The target is a mobilization protein from Bacteroidales, possibly a single domain of it.

Target sequence: MVSSKNKNMEQKNKGGRPTKTLSEKRKYQVLLRLNTMEYYTLLGKAREASITRTEFLRRLIAKAEVKAHIKPEEMQLIRTVSGMANNLNQITHRLNAFGISALNEDLNALKQLIHELMKRLKP

Starting minibinder sequence: DEVVERVPADDPGDYVEARYRDGRYPASLTARAARERHQRLLALVGDVVQDSGFFDVRRQPDGSVRIEPRPGVSPALMLLLKVFLLQVVRSLRQ

A model of the two together, with the target as the first chain:
Amino acid sequence: MVSSKNKNMEQKNKGGRPTKTLSEKRKYQVLLRLNTMEYYTLLGKAREASITRTEFLRRLIAKAEVKAHIKPEEMQLIRTVSGMANNLNQITHRLNAFGISALNEDLNALKQLIHELMKRLKP
Amino acid sequence: DEVVERVPADDPGDYVEARYRDGRYPASLTARAARERHQRLLALVGDVVQDSGFFDVRRQPDGSVRIEPRPGVSPALMLLLKVFLLQVVRSLRQ
Repeated sequence: MVSSKNKNMEQKNKGGRPTKTLSEKRKYQVLLRLNTMEYYTLLGKAREASITRTEFLRRLIAKAEVKAHIKPEEMQLIRTVSGMANNLNQITHRLNAFGISALNEDLNALKQLIHELMKRLKP
Repeated sequence: DEVVERVPADDPGDYVEARYRDGRYPASLTARAARERHQRLLALVGDVVQDSGFFDVRRQPDGSVRIEPRPGVSPALMLLLKVFLLQVVRSLRQ
């Protein structure tokens, strides 16, 4: 029978029962710099939860999702480019309705260029 | 339309945001960041135009960009590109 089961998962339990796999070991470090508002927000939230600031951040990593941030200028460009793609489709449909196909290659080339730009603008 | 408080730029990771009350483009670090973002977006557009294979994109010594059609590109396609690029530039100025 093992001598003591009452010992905590304490610091002196060196090399004994492996309670963490290599992947559970906390071996990576990230430097995070916060502005004043961010820092005091983190401090307050960690105090409310009665955990350390580091533990609060770890729990956020486990359950939070970060969505891509689209800046206002990027959003405006996306809207403009999307509107132009729609305009080219309408022009193509009207010309086809009149039996005019001479510009179809040129319109398709520009539409392909616009679609490639859209793919690079939208993550 | 409101003036946003300015944060000192010497703190790593802090934003500096300044907005003039009259809506004019600010000359702060936020304005510099916006200019750099617009240049990056224009460079992306240039890369797409270059990668299309229809045009040569050349940077001039004065910083301007010249777009020349390759042989076989119709005048109609060049006109369509010019209209497209004009709208892109207008979008970035707003």

All structures and binding effects described here were computed, not measured.

## Design 1: Arg40→Ile

Arg40, in the binder's first helix, had no lasting contact with the target. Introducing Arg40→Ile into the binder sharply lowered its predicted affinity, and the variant could not be placed reliably on the target. The contacts did not explain this. Isoleucine branches close to the backbone and suits helices less well than arginine, so the cost may have been structural.

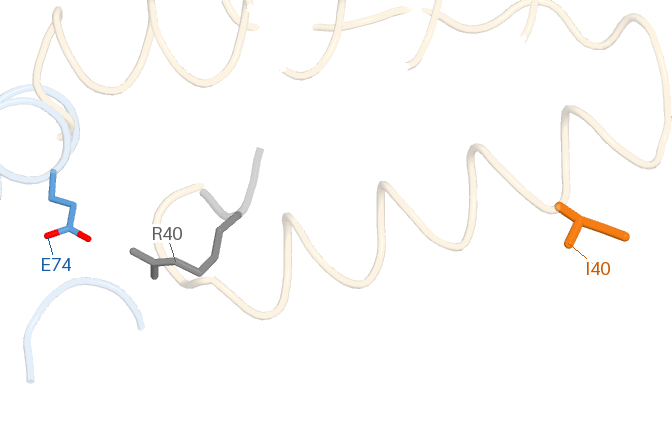
Arg40→Ile near the target's Glu74, with the old side chain in gray, the new one in orange and target residues in blue. The close-ups each come from a single predicted structure, whose polar contacts are dashed; the discussion ignores those that don't recur across predictions.

## Design 2: Leu77→Ile

The binder's Leu77, in its second helix, rested against the target's Asp106 and Ala109. When Leu77→Ile was put into the binder, predicted affinity fell steeply. No dependable bound arrangement emerged. The two side chains are isomers, which suggested that shape mattered here beyond hydrophobicity alone.

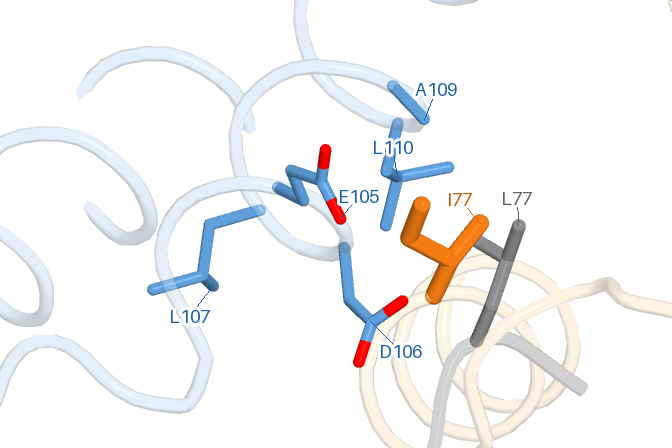
Leu77→Ile beside the target's Asp106, Ala109 and Leu110.

## Design 3: Asp10→Glu

Asp10 lay in a binder loop away from the interface. With Asp10→Glu, the modelled binding stayed about the same. Glu10 also left the target untouched, although the binder moved and its Phe84 picked up the target's Val81. Keeping the charge at a remote position probably disturbed little.

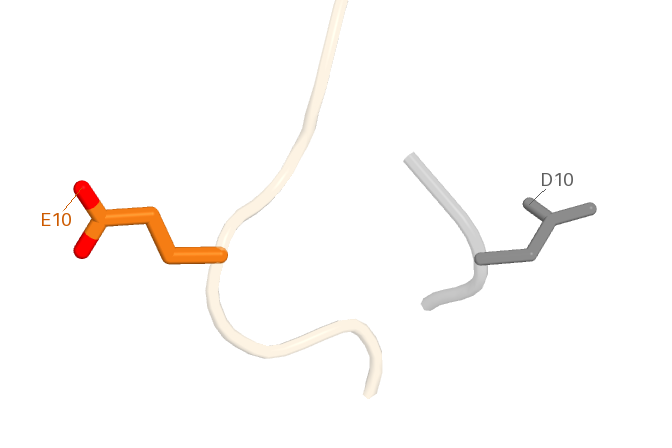
Asp10→Glu, with no target residue close enough to draw.

## Design 4: Gln87→Trp

Gln87, in the binder's second helix, leaned on the target's Met84. According to the prediction, Gln87→Trp made the binder worse at holding the target. Its placement became uncertain. A large, rigid indole may not have fitted where a slender, flexible side chain had lain.

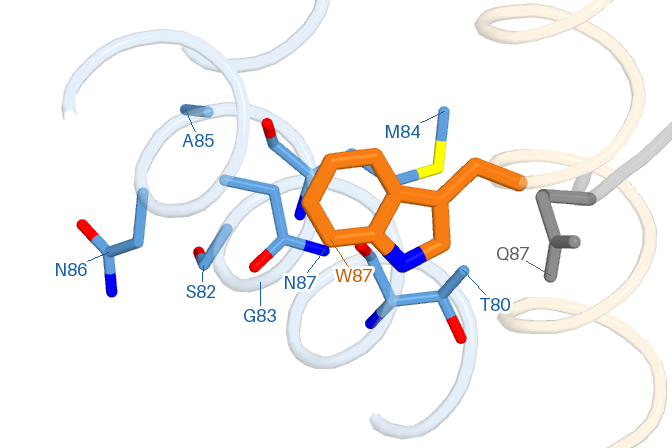
Gln87→Trp near the target's Thr80, Gly83, Met84 and Asn87.

## Design 5: Phe84→Ile

Phe84, in the binder's second helix, nestled among the target's Met84, Leu110, Leu113, Ile114 and Leu117. Introducing Phe84→Ile greatly reduced the predicted affinity and left no trustworthy model of the complex. Isoleucine is also hydrophobic, but it probably lacked the reach and broad face needed to fill this patch.

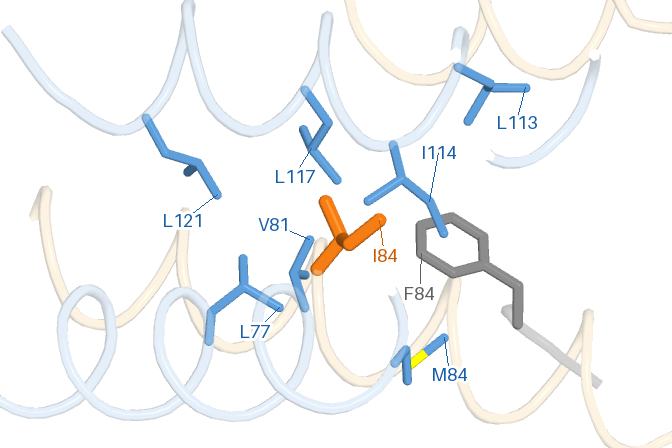
Phe84→Ile among target residues including Met84, Leu113, Ile114 and Leu117.

## Design 6: Leu44→Tyr

The binder's Leu44, in the first helix, touched the target's Leu117, Arg120 and Leu121. When Leu44→Tyr went into the binder, computed affinity fell. The position of the bound variant was unclear. Tyrosine may have been too long for this site, or its hydroxyl may have lacked a partner among the leucines.

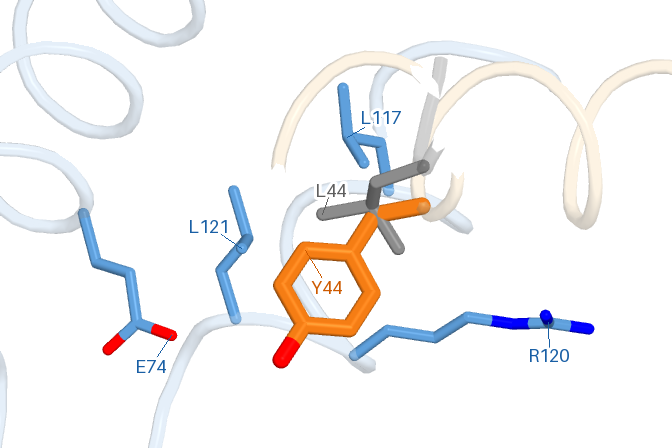
Leu44→Tyr beside the target's Glu74, Leu117, Arg120 and Leu121.

## Design 7: Ser74→Ala

Ser74, in a binder loop just before the second helix, formed a hydrogen bond to the target's Asp106. With Ser74→Ala, the model gave much looser binding and no convincing docked structure. Alanine is serine without the hydroxyl, so losing that bond was a likely cause. Serines in such places can also stabilize the start of a helix.

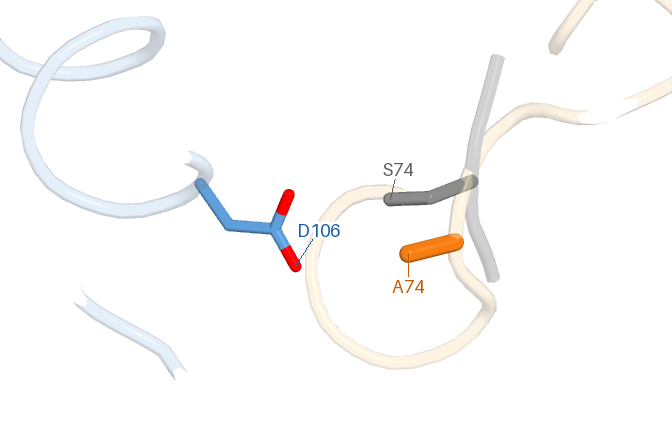
Ser74→Ala next to the target's Asp106.

## Design 8: Phe54→Tyr

Phe54, in the loop after the binder's first helix, lay against the target's Ala109. According to the prediction, Phe54→Tyr made the binder better at holding the target, and this design became the parent sequence.

Tyr54 kept the same partner while the binder settled into a different position. No new hydrogen bond to the target appeared, so the contacts left the gain unexplained. A ring with a polar tip may have suited a partly exposed site.

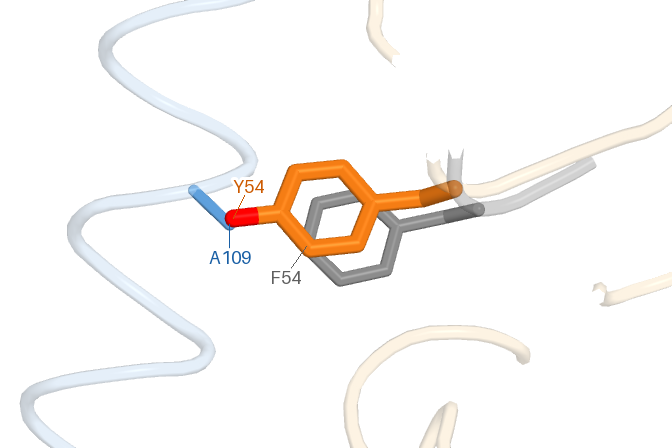
Phe54→Tyr beside the target's Ala109.

## Design 9: Leu80→Phe

The binder's Leu80, in the second helix, sat against the target's Asp106, Leu107 and Leu110. Introducing Leu80→Phe into the parent sequence, now carrying Tyr54, lowered predicted affinity by a wide margin.

Phe80 met the same partners, but the binder shifted, bringing its Arg37 more snugly against the target's Glu73 and its Leu77 against the target's Leu110. The ring probably forced a poorer overall fit, for which the added contacts did not compensate.

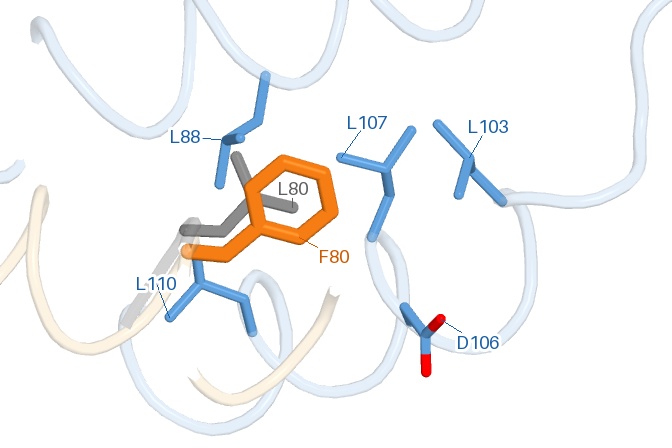
Leu80→Phe near the target's Leu103, Asp106, Leu107 and Leu110.

## Design 10: Arg37→Ala

Arg37, in the binder's first helix, formed a salt bridge with the target's Glu73 and also lay against the target's like-charged Lys71. When Arg37→Ala was put into the binder, predicted affinity dropped.

Ala37 still touched Glu73 but could not pair with its charge. The binder moved, and its Arg40 came near Lys71 instead. Its Phe84 lost the target's Leu113, and its Ser91 lost a hydrogen bond to the target's Thr80. The salt bridge may have helped to keep the binder aligned.

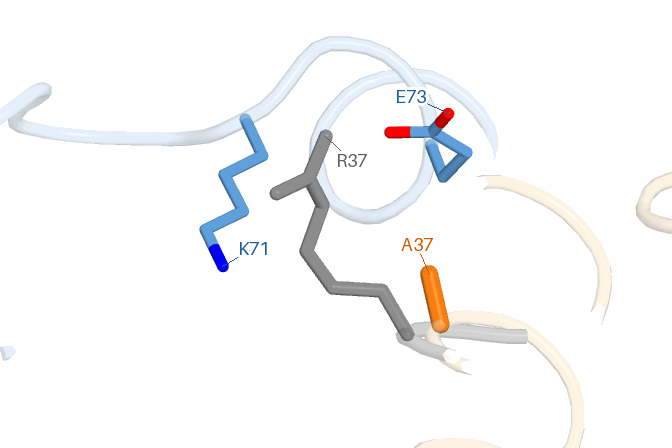
Arg37→Ala beside the target's Lys71 and Glu73.

## Design 11: Ala76→Glu

Ala76, in the binder's second helix, only grazed the target's Leu103 and Asp106. With Ala76→Glu, the computed binding was far looser. Glu76 pressed against Leu103 and brought its negative charge close to Asp106. The binder shifted, and its Phe84 gained contact with the target's Leu117, but repulsion between the carboxylates probably dominated.

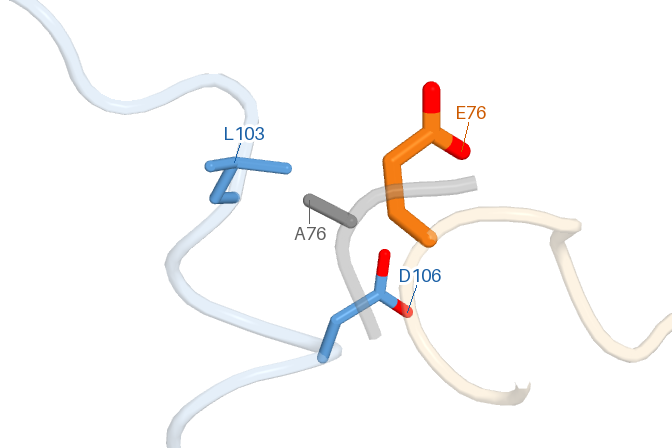
Ala76→Glu beside the target's Leu103 and Asp106.

## Design 12: Gln60→Glu

Gln60, in the binder's fourth strand, did not engage the target. According to the prediction, Gln60→Glu made the binder no better or worse at holding it. Glu60 likewise stayed clear, though a change in placement nudged the binder's Arg37 against the target's Glu73. The new charge was presumably too distant to matter.

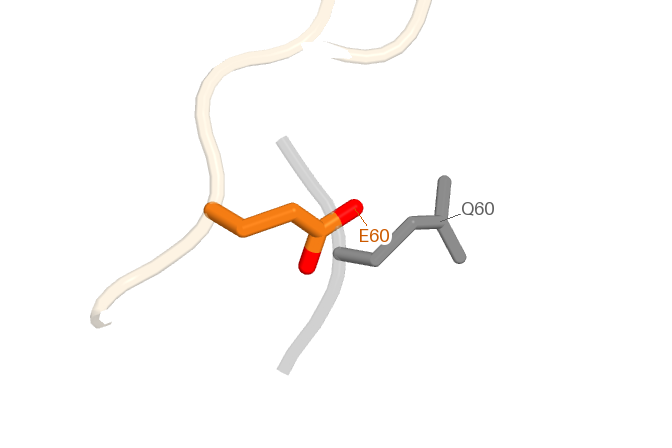
Gln60→Glu, with no target residue within drawing range.

## Design 13: Glu2→Gln

Glu2, in the loop at the binder's N-terminus, brushed the target's Lys27 and Tyr28. Introducing Glu2→Gln left predicted affinity essentially unchanged. The binder repositioned, and Gln2 found no regular partner on the target. The original glancing contact had probably contributed little.

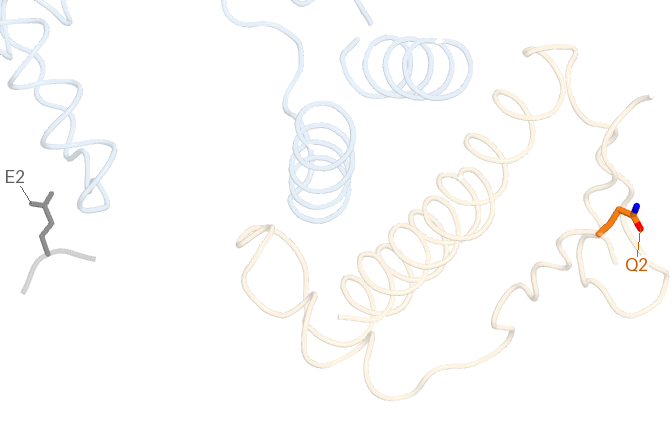
Glu2→Gln, with no target residue near enough to show.

## Design 14: Arg35→Asp

Arg35, in a loop just before the binder's first helix, had no persistent target contact. When Arg35→Asp was put into the binder, predicted affinity rose. This design, carrying both Tyr54 and Asp35, became the parent sequence.

Asp35 did not touch the target either. The binder's Gln94 gained the target's Gln76, while the binder's Arg37 and Leu80 drew away from the target's Lys71 and Leu110, respectively. These changes offered no clear explanation. Aspartate often stabilizes the N-terminal end of a helix, so the benefit may have been indirect.

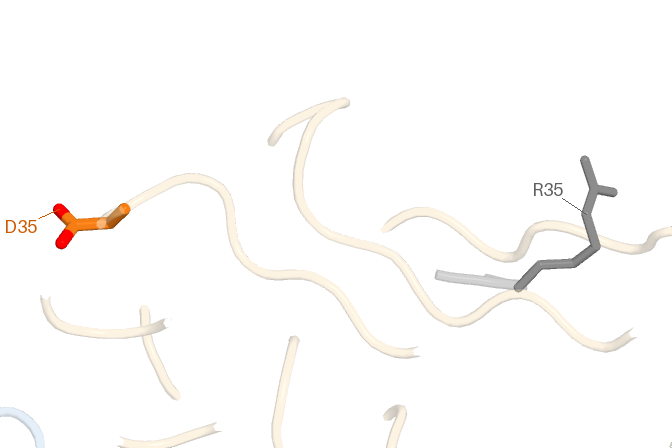
Arg35→Asp, with no target residue in the close-up.

## Design 15: Gln87→Glu

In the new parent sequence, the binder's Gln87 still lay against the target's Met84. With Gln87→Glu, the modelled binding held steady. Glu87 preserved the contact, with nearly the same shape as glutamine. Together with the tryptophan variant, this suggested that the position was more sensitive to bulk than to negative charge.

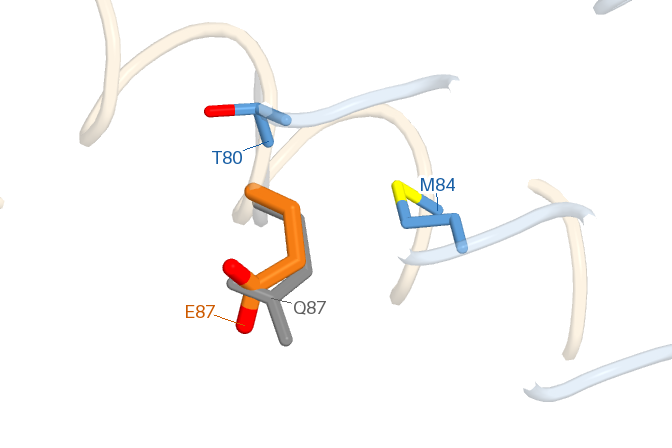
Gln87→Glu beside the target's Thr80 and Met84.

## Design 16: Pro8→Val

Pro8 sat in the binder's first strand, outside the interface. According to the prediction, Pro8→Val made the binder neither better nor worse at holding the target. Val8 also had no target partner. Valine is well suited to strands, so the fold probably accommodated it easily.

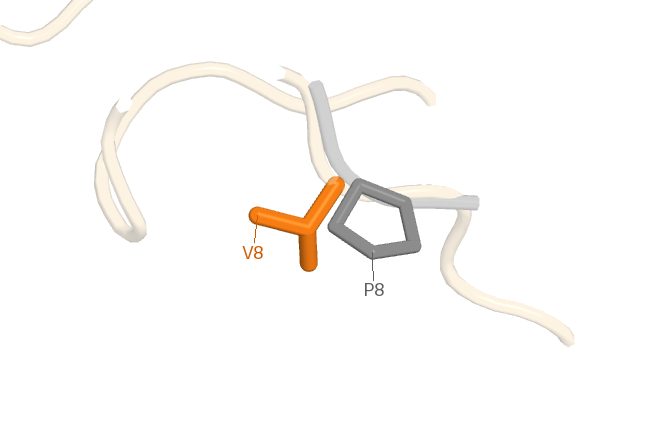
Pro8→Val, with no target residue close enough to appear.

## Design 17: Val48→Ile

Val48, in the binder's first helix, fitted against the target's Leu113, Glu116, Leu117 and Arg120. Introducing Val48→Ile strongly lowered the predicted affinity. Ile48 kept all these partners, but the neighbouring binder residue Val49 lost its contact with Leu113. One extra carbon may have been enough to prop the helix away from a closely fitted surface.

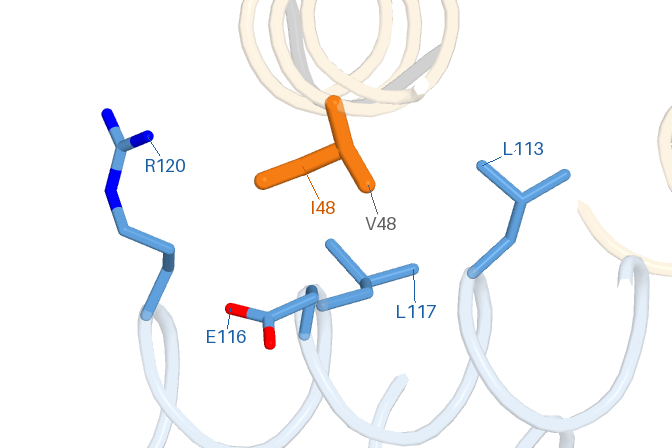
Val48→Ile among the target's Leu113, Glu116, Leu117 and Arg120.

## What the predictions favored

The best overall was design 14, which combined Phe54→Tyr and Arg35→Asp. It was predicted to bind far better than the starting sequence, and its interface was modelled with confidence.

Final sequence: DEVVERVPADDPGDYVEARYRDGRYPASLTARAADERHQRLLALVGDVVQDSGYFDVRRQPDGSVRIEPRPGVSPALMLLLKVFLLQVVRSLRQ

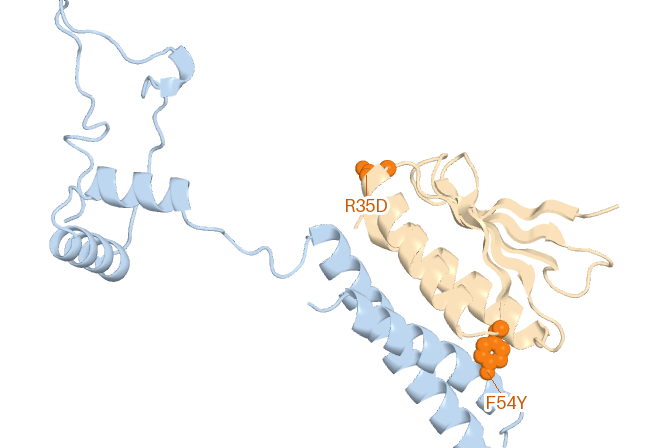
The whole final complex, with the target in pale blue, the binder in pale orange and the changed side chains, Asp35 and Tyr54, as orange spheres.

The predictions favored two binder helices fitted closely to a largely hydrophobic, helical surface of the target. At the centre, they preferred an aromatic ring at binder position 84, facing the target's Met84, Leu110, Leu113 and Ile114. Around it they preferred aliphatic side chains of particular shapes: leucine at binder positions 44, 77 and 80, and valine at 48. The binder's Val45, Val49 and Val88 extended this hydrophobic face but were not varied.

At the rim, the predictions favored the binder's Ser74 bonded to the target's Asp106, tyrosine at binder position 54 against the target's Ala109, and a slender glutamine or glutamate at binder position 87. Arginine outperformed alanine at binder position 37, although its salt bridge was not among the final contacts. The binder's Asp51 paired with the target's Arg120 but went untested. Among binder positions without direct contacts, Asp35 and Arg40 were preferred, while 2, 8, 10 and 60 tolerated the swaps tried.

The predictions argued against added bulk at binder positions 44, 48, 80 and 87, isoleucine at 40, 77 or 84, loss of the hydroxyl at 74, and a negative charge at 76, next to the target's Asp106.